Scientist: The target is an HTH arsR-type domain-containing protein from Gammaproteobacteria: MENDERLDAVFFALSDKRRRLLLAELAAGPRSVSELATITGMKLSATSKHIALLEAGSLLFKTRHKREVYCHLNFDVWQEVTSYIAMHAKFWSGRIDELEAHLKDTGAR

The starting binder is an antibody Fv: VH: QVQLVQSGGEVKKPGASVKVSCKASGYTFTKYNLSWVRQAPGQGLEWMGWIYPARGITNYEQKFQGRVTMTTDTSTGTAYMELRSLTSDDTAVYYCARVSYIENSIGYFRYMDVWGQGTTVTVSS VL: DIQLTQSPDSLAVSLGERATINCKSSQSLKGFLSDYNRLAWYQQKPGQPPKLLIYWASNRASGVPDRFSGSGSGTDFTLTISSLQAEDVAVYYCQQAHQGKWTFGGGTKVDIK

In silico complex, binder last:
Amino acid sequence: MENDERLDAVFFALSDKRRRLLLAELAAGPRSVSELATITGMKLSATSKHIALLEAGSLLFKTRHKREVYCHLNFDVWQEVTSYIAMHAKFWSGRIDELEAHLKDTGAR
Amino acid sequence: QVQLVQSGGEVKKPGASVKVSCKASGYTFTKYNLSWVRQAPGQGLEWMGWIYPARGITNYEQKFQGRVTMTTDTSTGTAYMELRSLTSDDTAVYYCARVSYIENSIGYFRYMDVWGQGTTVTVSS
Amino acid sequence: DIQLTQSPDSLAVSLGERATINCKSSQSLKGFLSDYNRLAWYQQKPGQPPKLLIYWASNRASGVPDRFSGSGSGTDFTLTISSLQAEDVAVYYCQQAHQGKWTFGGGTKVDIK
């Protein structure tokens, strides 16, 4: 996949408030799909659809633990995306810095 | 100083189970994933899986799925790896290792920064 | 899944001479947006656990002598010891981690000729 296609997938994934909320929850640690549905107040099917879009943007990956699927923030891709944004816009640095600080304060990175 | 101290070596018969412990000290146990890696005699390193201690969430290498159980006791800062249905192919030194990272404006890089001393498990009839 | 293949399995090099170790990945190890590569090199001395030498294919870890260097990109990587010392006798492993899964190369044993 070329860099432009990867960036398009990332920015499409980030363009929805519900997907941004899912990423914020994953910054605090891995969560099951059912936990994410409960936390966000969405139906399981809607949560799964949004997770698939985040996965297509490489912003998370999945593991199986017991009988559940757990989502994990993909920190290496996230760091590359935040560095890309920071390079291009000073006004974004305030919002990006708030998100980066939140991510750095979470466990097990 | 950060330290991982493992339980002593064990001799097991085929079909048995082994449970290796890894006592962490010198850091906040729940802040880092803990990985298990084994090394058969004269062989290379083989990743078995990791555990996220804060919630006990595991990720196992497919080869070990169904035979391995990784757990933690966060009150003592101790991790455990249990391998069941042992065969002679499971004879190895078993390591626990802390997963740490390097982060800067370029990117994010995960590596195993602190390793336990190793636990020798010998499976013989 | 990503496979790492190291060569040679072993080599013997005279003190002060160059040692060269190769690692080939079944898939590109380049970053998502950048050209840096997610490859590490570890050194394992006899009776010790592994120690990180190189990260991002070419960056030396803290305290690693400058005779150790890493190079390569994409699928082909090299660890070079420019002037072999007695304390460099060890097995060297390349390693990658991608989406929570970790892979080591098979190892290269370096001895003094």

Where do they meet?

Colleague: Every structure and outcome here is computed, and none is measured. HC and LC mark the antibody's heavy and light chains, each numbered sequentially; unmarked residues are the target's.

HC CDR2 lies against Pro30, Glu35 and the strand residues Thr63, His65, Tyr70 and His72. HC CDR3 reaches Phe75, Asp76 and Gln79. LC CDR1 covers a helical patch including Arg6, Leu7, Val10, Val77 and Val81, beside the acidic Asp76 and Glu80.

Scientist: What does HC Ile57→Val do?

Colleague: Predicted binding is greatly reduced. The isoleucine rests against Pro30, His65 and Tyr70, whereas the valine variant has no reliable placement. Valine is just one carbon smaller, which suggests that reach matters here.

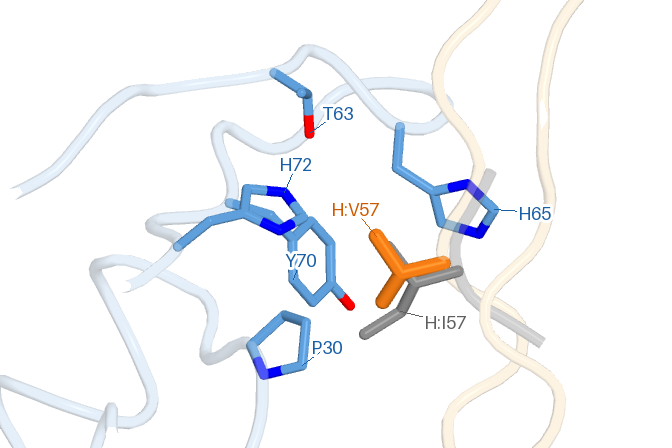
HC Ile57→Val, with the old side chain gray, the new one orange, and target Pro30, Thr63, His65, Tyr70 and His72 blue. Only one of the repeated predictions is pictured each time, with dashes for its possible hydrogen bonds; only those that persist from model to model count as bonds in the text.

Scientist: And HC Ile57→Thr?

Colleague: It is predicted to bind far worse than the start, again with an uncertain pose. Threonine is both shorter and more polar than isoleucine, so it probably fills the space between those target rings poorly.

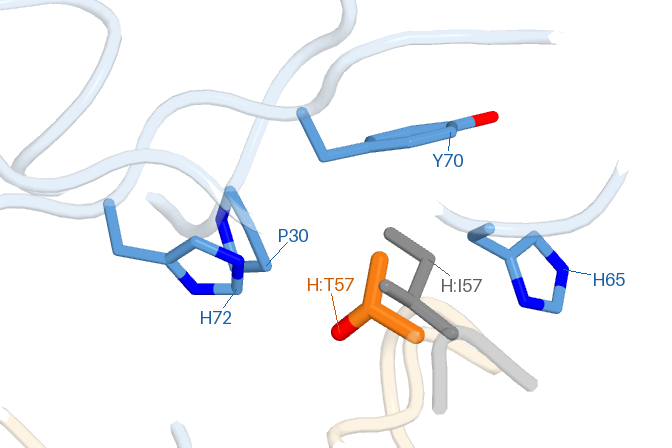
HC Ile57→Thr laid onto the earlier pose, with target Pro30, His65, Tyr70 and His72.

Scientist: What about HC Asn33→Lys/LC Ser34→Ala?

Colleague: The pair is computed to be strongly unfavorable. HC Asn33 only grazes Ala108, while LC Ser34 hydrogen-bonds to Glu80 through both backbone and side chain. Alanine lacks that hydroxyl, and lysine adds length and charge. The variant cannot be placed reliably, and either substitution could be responsible.

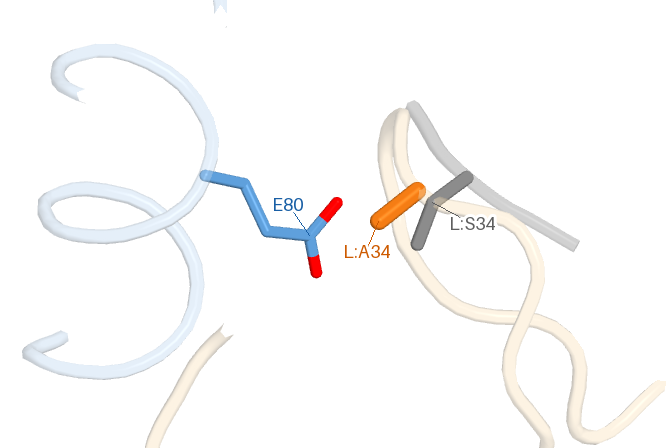
LC Ser34→Ala beside target Glu80.

Scientist: How does HC Thr58→Ala/LC Ala97→His fare?

Colleague: Predicted binding is improved, making this the running best. HC Ala58 still touches His65 but gives up the threonine's hydrogen bonds. LC His97, in CDR3, brushes Asp76, where alanine had no lasting contact. Meanwhile, His65 trades its contact with HC Ile57 for one with HC Tyr60, and HC Arg110 gains a salt bridge to Asp76. The benefit may lie in these rearrangements, but neither substitution can be credited alone.

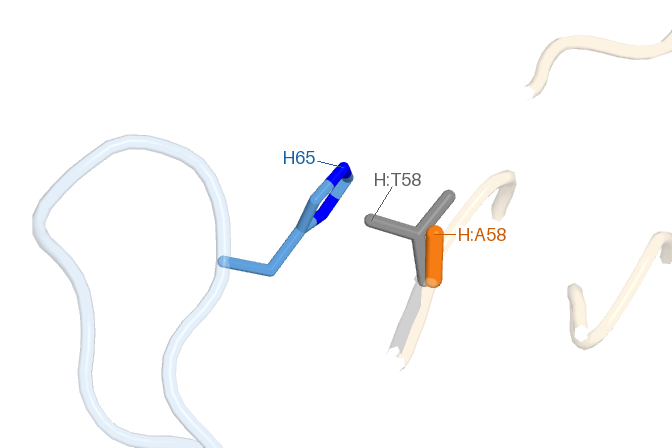
HC Thr58→Ala beside target His65.

Scientist: With those carried forward, what comes of HC Trp50→Ser?

Colleague: It is predicted to be harmful. The tryptophan lies against His72, while serine keeps no steady hold on the target. HC Tyr52 picks up Gly29, but that apparently cannot replace a broad aromatic surface.

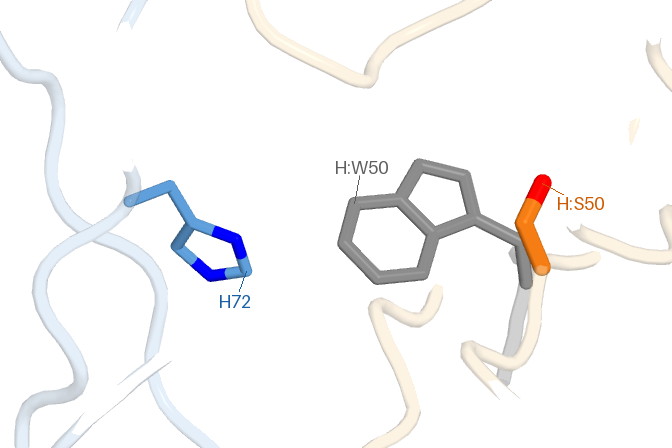
HC Trp50→Ser beside target His72.

Scientist: And HC Arg55→His/HC Glu103→Tyr?

Colleague: Predicted binding is sharply reduced, and no dependable pose emerges. HC Arg55 forms a salt bridge with Glu35 and a hydrogen bond to the Pro30 backbone, despite the like charge of Arg31 nearby. HC Glu103 only skims Gln79. A shorter, mostly neutral histidine would plausibly lose the salt bridge, though the tyrosine may also contribute.

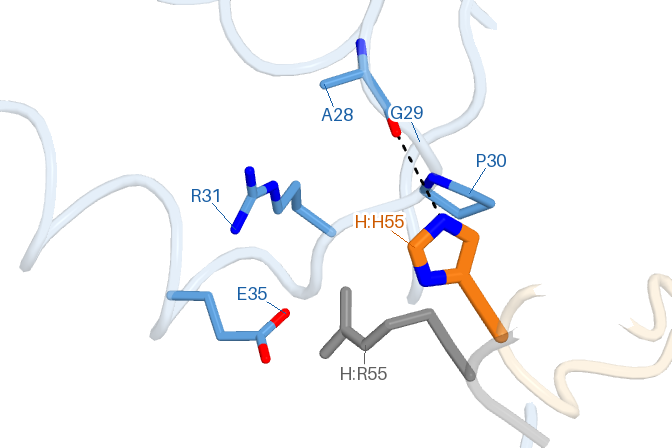
HC Arg55→His with target Ala28, Gly29, Pro30, Arg31 and Glu35.

Scientist: What happens with HC Asn59→Gln?

Colleague: The variant is predicted to bind worse. Both amides sit against Thr63, but the salt bridge from HC Arg110 to Asp76 disappears. The extra methylene may shift the fit; the local contact does not explain the result.

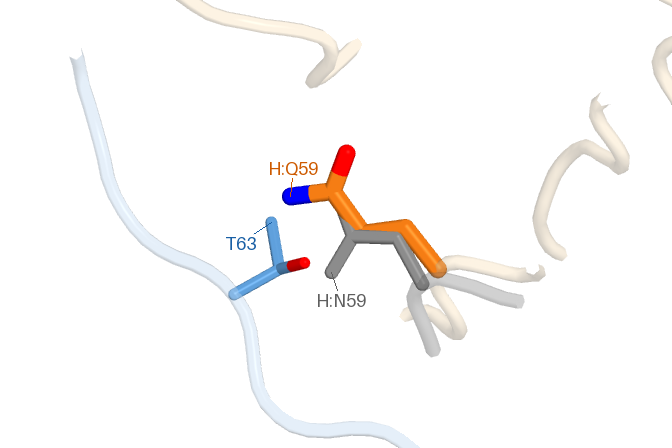
HC Asn59→Gln beside target Thr63.

Scientist: How about HC Ala58→Asn/HC Tyr108→His?

Colleague: This round is computed to be unfavorable. HC Asn58 swaps packing against His65 for a hydrogen bond, and His65 touches HC Ile57 again instead of HC Tyr60. HC His108 stays against Gln79 and hydrogen-bonds to it, but loses the tyrosine's contact with Phe75. The new polar bonds may not repay the lost packing, although the two substitutions cannot be separated.

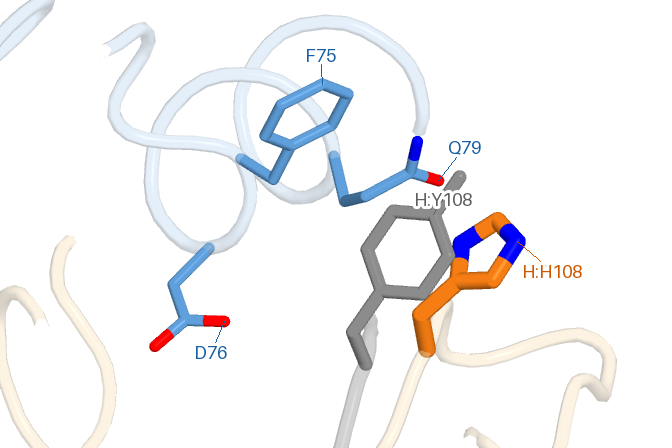
HC Tyr108→His with target Phe75, Asp76 and Gln79.

Scientist: What does LC Leu33→Thr do?

Colleague: Predicted binding is reduced. The leucine nestles among Asn3, Leu7, Glu80 and Val81, with its backbone hydrogen-bonded to Glu80. Threonine touches Met87 instead. Heavy-chain contacts shift too, with HC Ala58 and HC Tyr60 leaving His65. A small polar residue seems unable to anchor the loop in this largely hydrophobic patch.

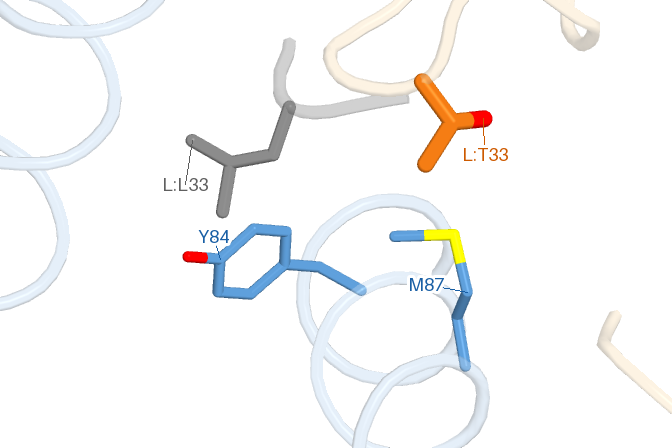
LC Leu33→Thr, with the old binder laid onto the new pose, near target Tyr84 and Met87.

Scientist: And LC Leu33→Ile?

Colleague: That is predicted to be helpful, and it joins the running best. Isoleucine retains Leu7, Val81 and both interactions with Glu80, and touches Arg6 in place of Asn3. LC Phe32 gains contact with Gly57, LC Ser34 settles against Glu80, and the HC Tyr108 backbone bonds to Gln79. Against that, HC Ser105 loses its bond to Ser83 and HC Arg110 its salt bridge. The different branching may seat the loop better in this background.

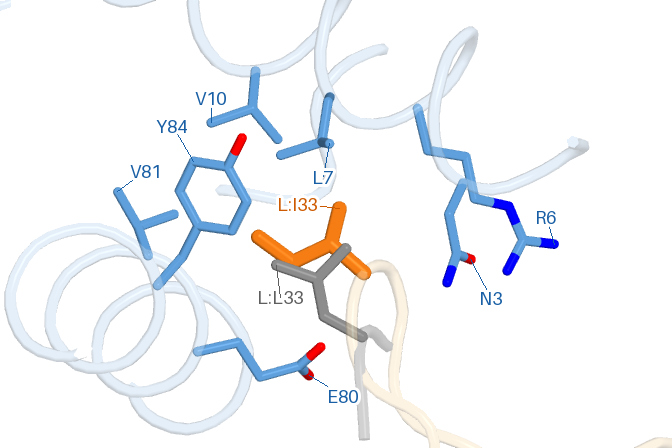
LC Leu33→Ile with target Asn3, Arg6, Leu7, Val10, Glu80, Val81 and Tyr84.

Scientist: From there, what about HC Arg55→Gln/HC Ala58→Leu?

Colleague: It is predicted to bind far worse. Glutamine preserves the hydrogen bond to the Pro30 backbone and removes the like charge near Arg31, but forfeits the Glu35 salt bridge. HC Leu58 touches His65 without the backbone hydrogen bond that alanine makes in the running best. Both rounds replacing HC Arg55 suggest that its charge matters, yet neither isolates it.

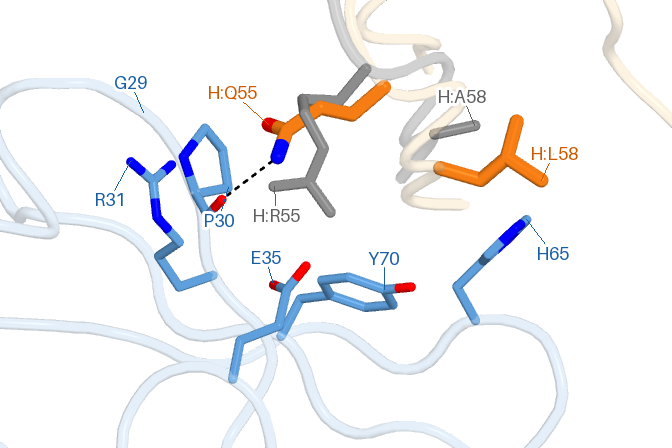
HC Arg55→Gln/HC Ala58→Leu with target Gly29, Pro30, Arg31, Glu35, His65 and Tyr70.

Scientist: What is the effect of LC Arg38→Tyr?

Colleague: It is computed to be favorable and is carried forward. The arginine forms salt bridges with Asp76 and Glu80 and bonds to the Asp76 backbone. Tyrosine lies against both acids and hydrogen-bonds to Glu80, while HC Tyr108 loses its packing against Gln79. Burying charges costs hydration, so a rigid ring with a hydroxyl may suit this spot better than a flexible cation.

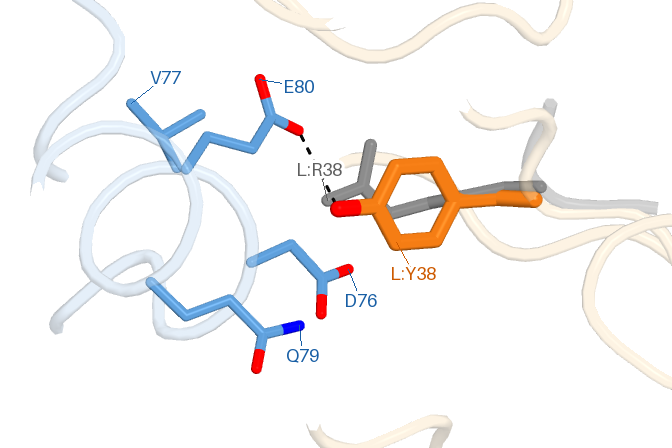
LC Arg38→Tyr with target Asp76, Val77, Gln79 and Glu80.

Scientist: And the reversal, LC Ile33→Leu?

Colleague: Predicted binding is essentially unchanged, so the running best keeps isoleucine. Both residues touch Arg6, Leu7, Glu80 and Val81 and make the backbone bond to Glu80. LC Tyr38 gains a hydrogen bond to Gln79 as LC Ser34 loses its backbone bond to Glu80. Isoleucine's earlier advantage apparently depends on its surroundings.

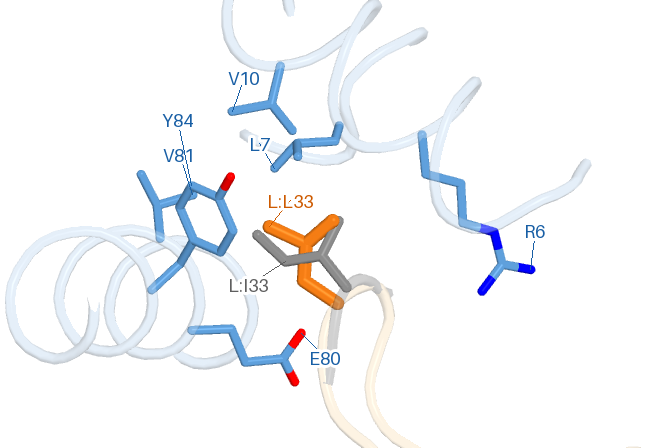
LC Ile33→Leu with target Arg6, Leu7, Val10, Glu80, Val81 and Tyr84.

Scientist: How does HC Ile57→Met fare?

Colleague: It is predicted to be harmful. Isoleucine now touches Pro30 and Tyr70, and methionine adds His65 and His72, but HC Trp50 loses contact with Phe61. Taken with valine and threonine, this suggests that the position needs a particular size and shape, which extra reach cannot replace.

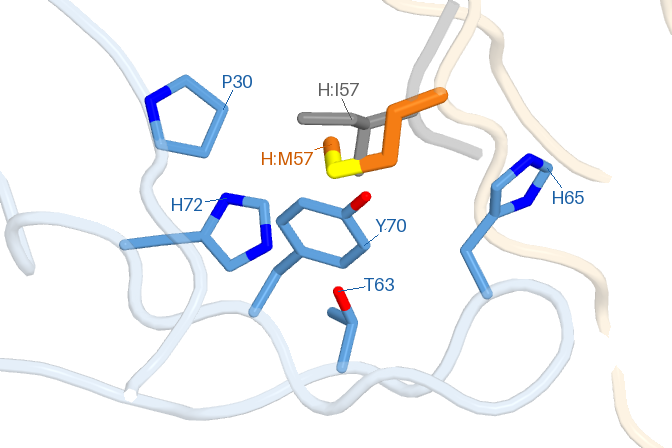
HC Ile57→Met with target Pro30, Thr63, His65, Tyr70 and His72.

Scientist: Which design is best overall?

Colleague: The one carrying HC Thr58→Ala/LC Leu33→Ile/LC Arg38→Tyr/LC Ala97→His. It is predicted to bind far better than the start, with a confidently modelled interface.

Its sequence is: VH: QVQLVQSGGEVKKPGASVKVSCKASGYTFTKYNLSWVRQAPGQGLEWMGWIYPARGIANYEQKFQGRVTMTTDTSTGTAYMELRSLTSDDTAVYYCARVSYIENSIGYFRYMDVWGQGTTVTVSS VL: DIQLTQSPDSLAVSLGERATINCKSSQSLKGFISDYNYLAWYQQKPGQPPKLLIYWASNRASGVPDRFSGSGSGTDFTLTISSLQAEDVAVYYCQQHHQGKWTFGGGTKVDIK

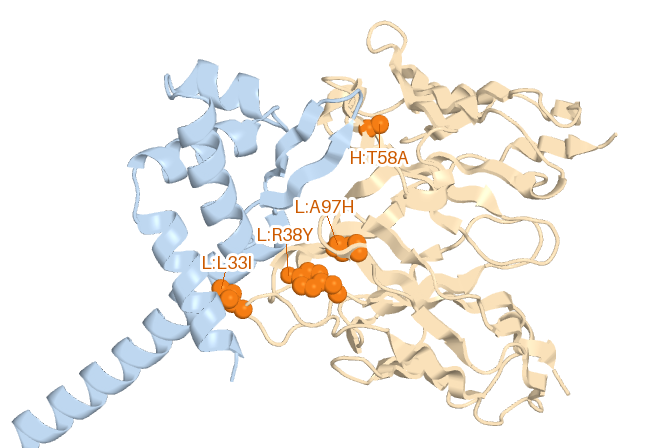
The final complex, with the target pale blue, the binder pale orange and side chains that differ from the start as orange spheres.

Scientist: So what does this target want from a binder?

Colleague: Around the strands and Pro30, the predictions favor a large aromatic at HC 50, isoleucine at HC 57 and asparagine over glutamine at HC 59. On the helices, they favor isoleucine or leucine at LC 33, beside the well-packed but untested LC Phe32, and tyrosine at LC 38 against Asp76 and Glu80.

Paired substitutions give weaker support for HC Arg55 facing Glu35, HC Tyr108 against Phe75, LC Ser34 at Glu80, and HC Ala58 together with LC His97. The predictions argue against putting small or polar side chains at the hydrophobic anchors, lengthening HC 57 or HC 59, and assuming that every target acid needs a positive partner.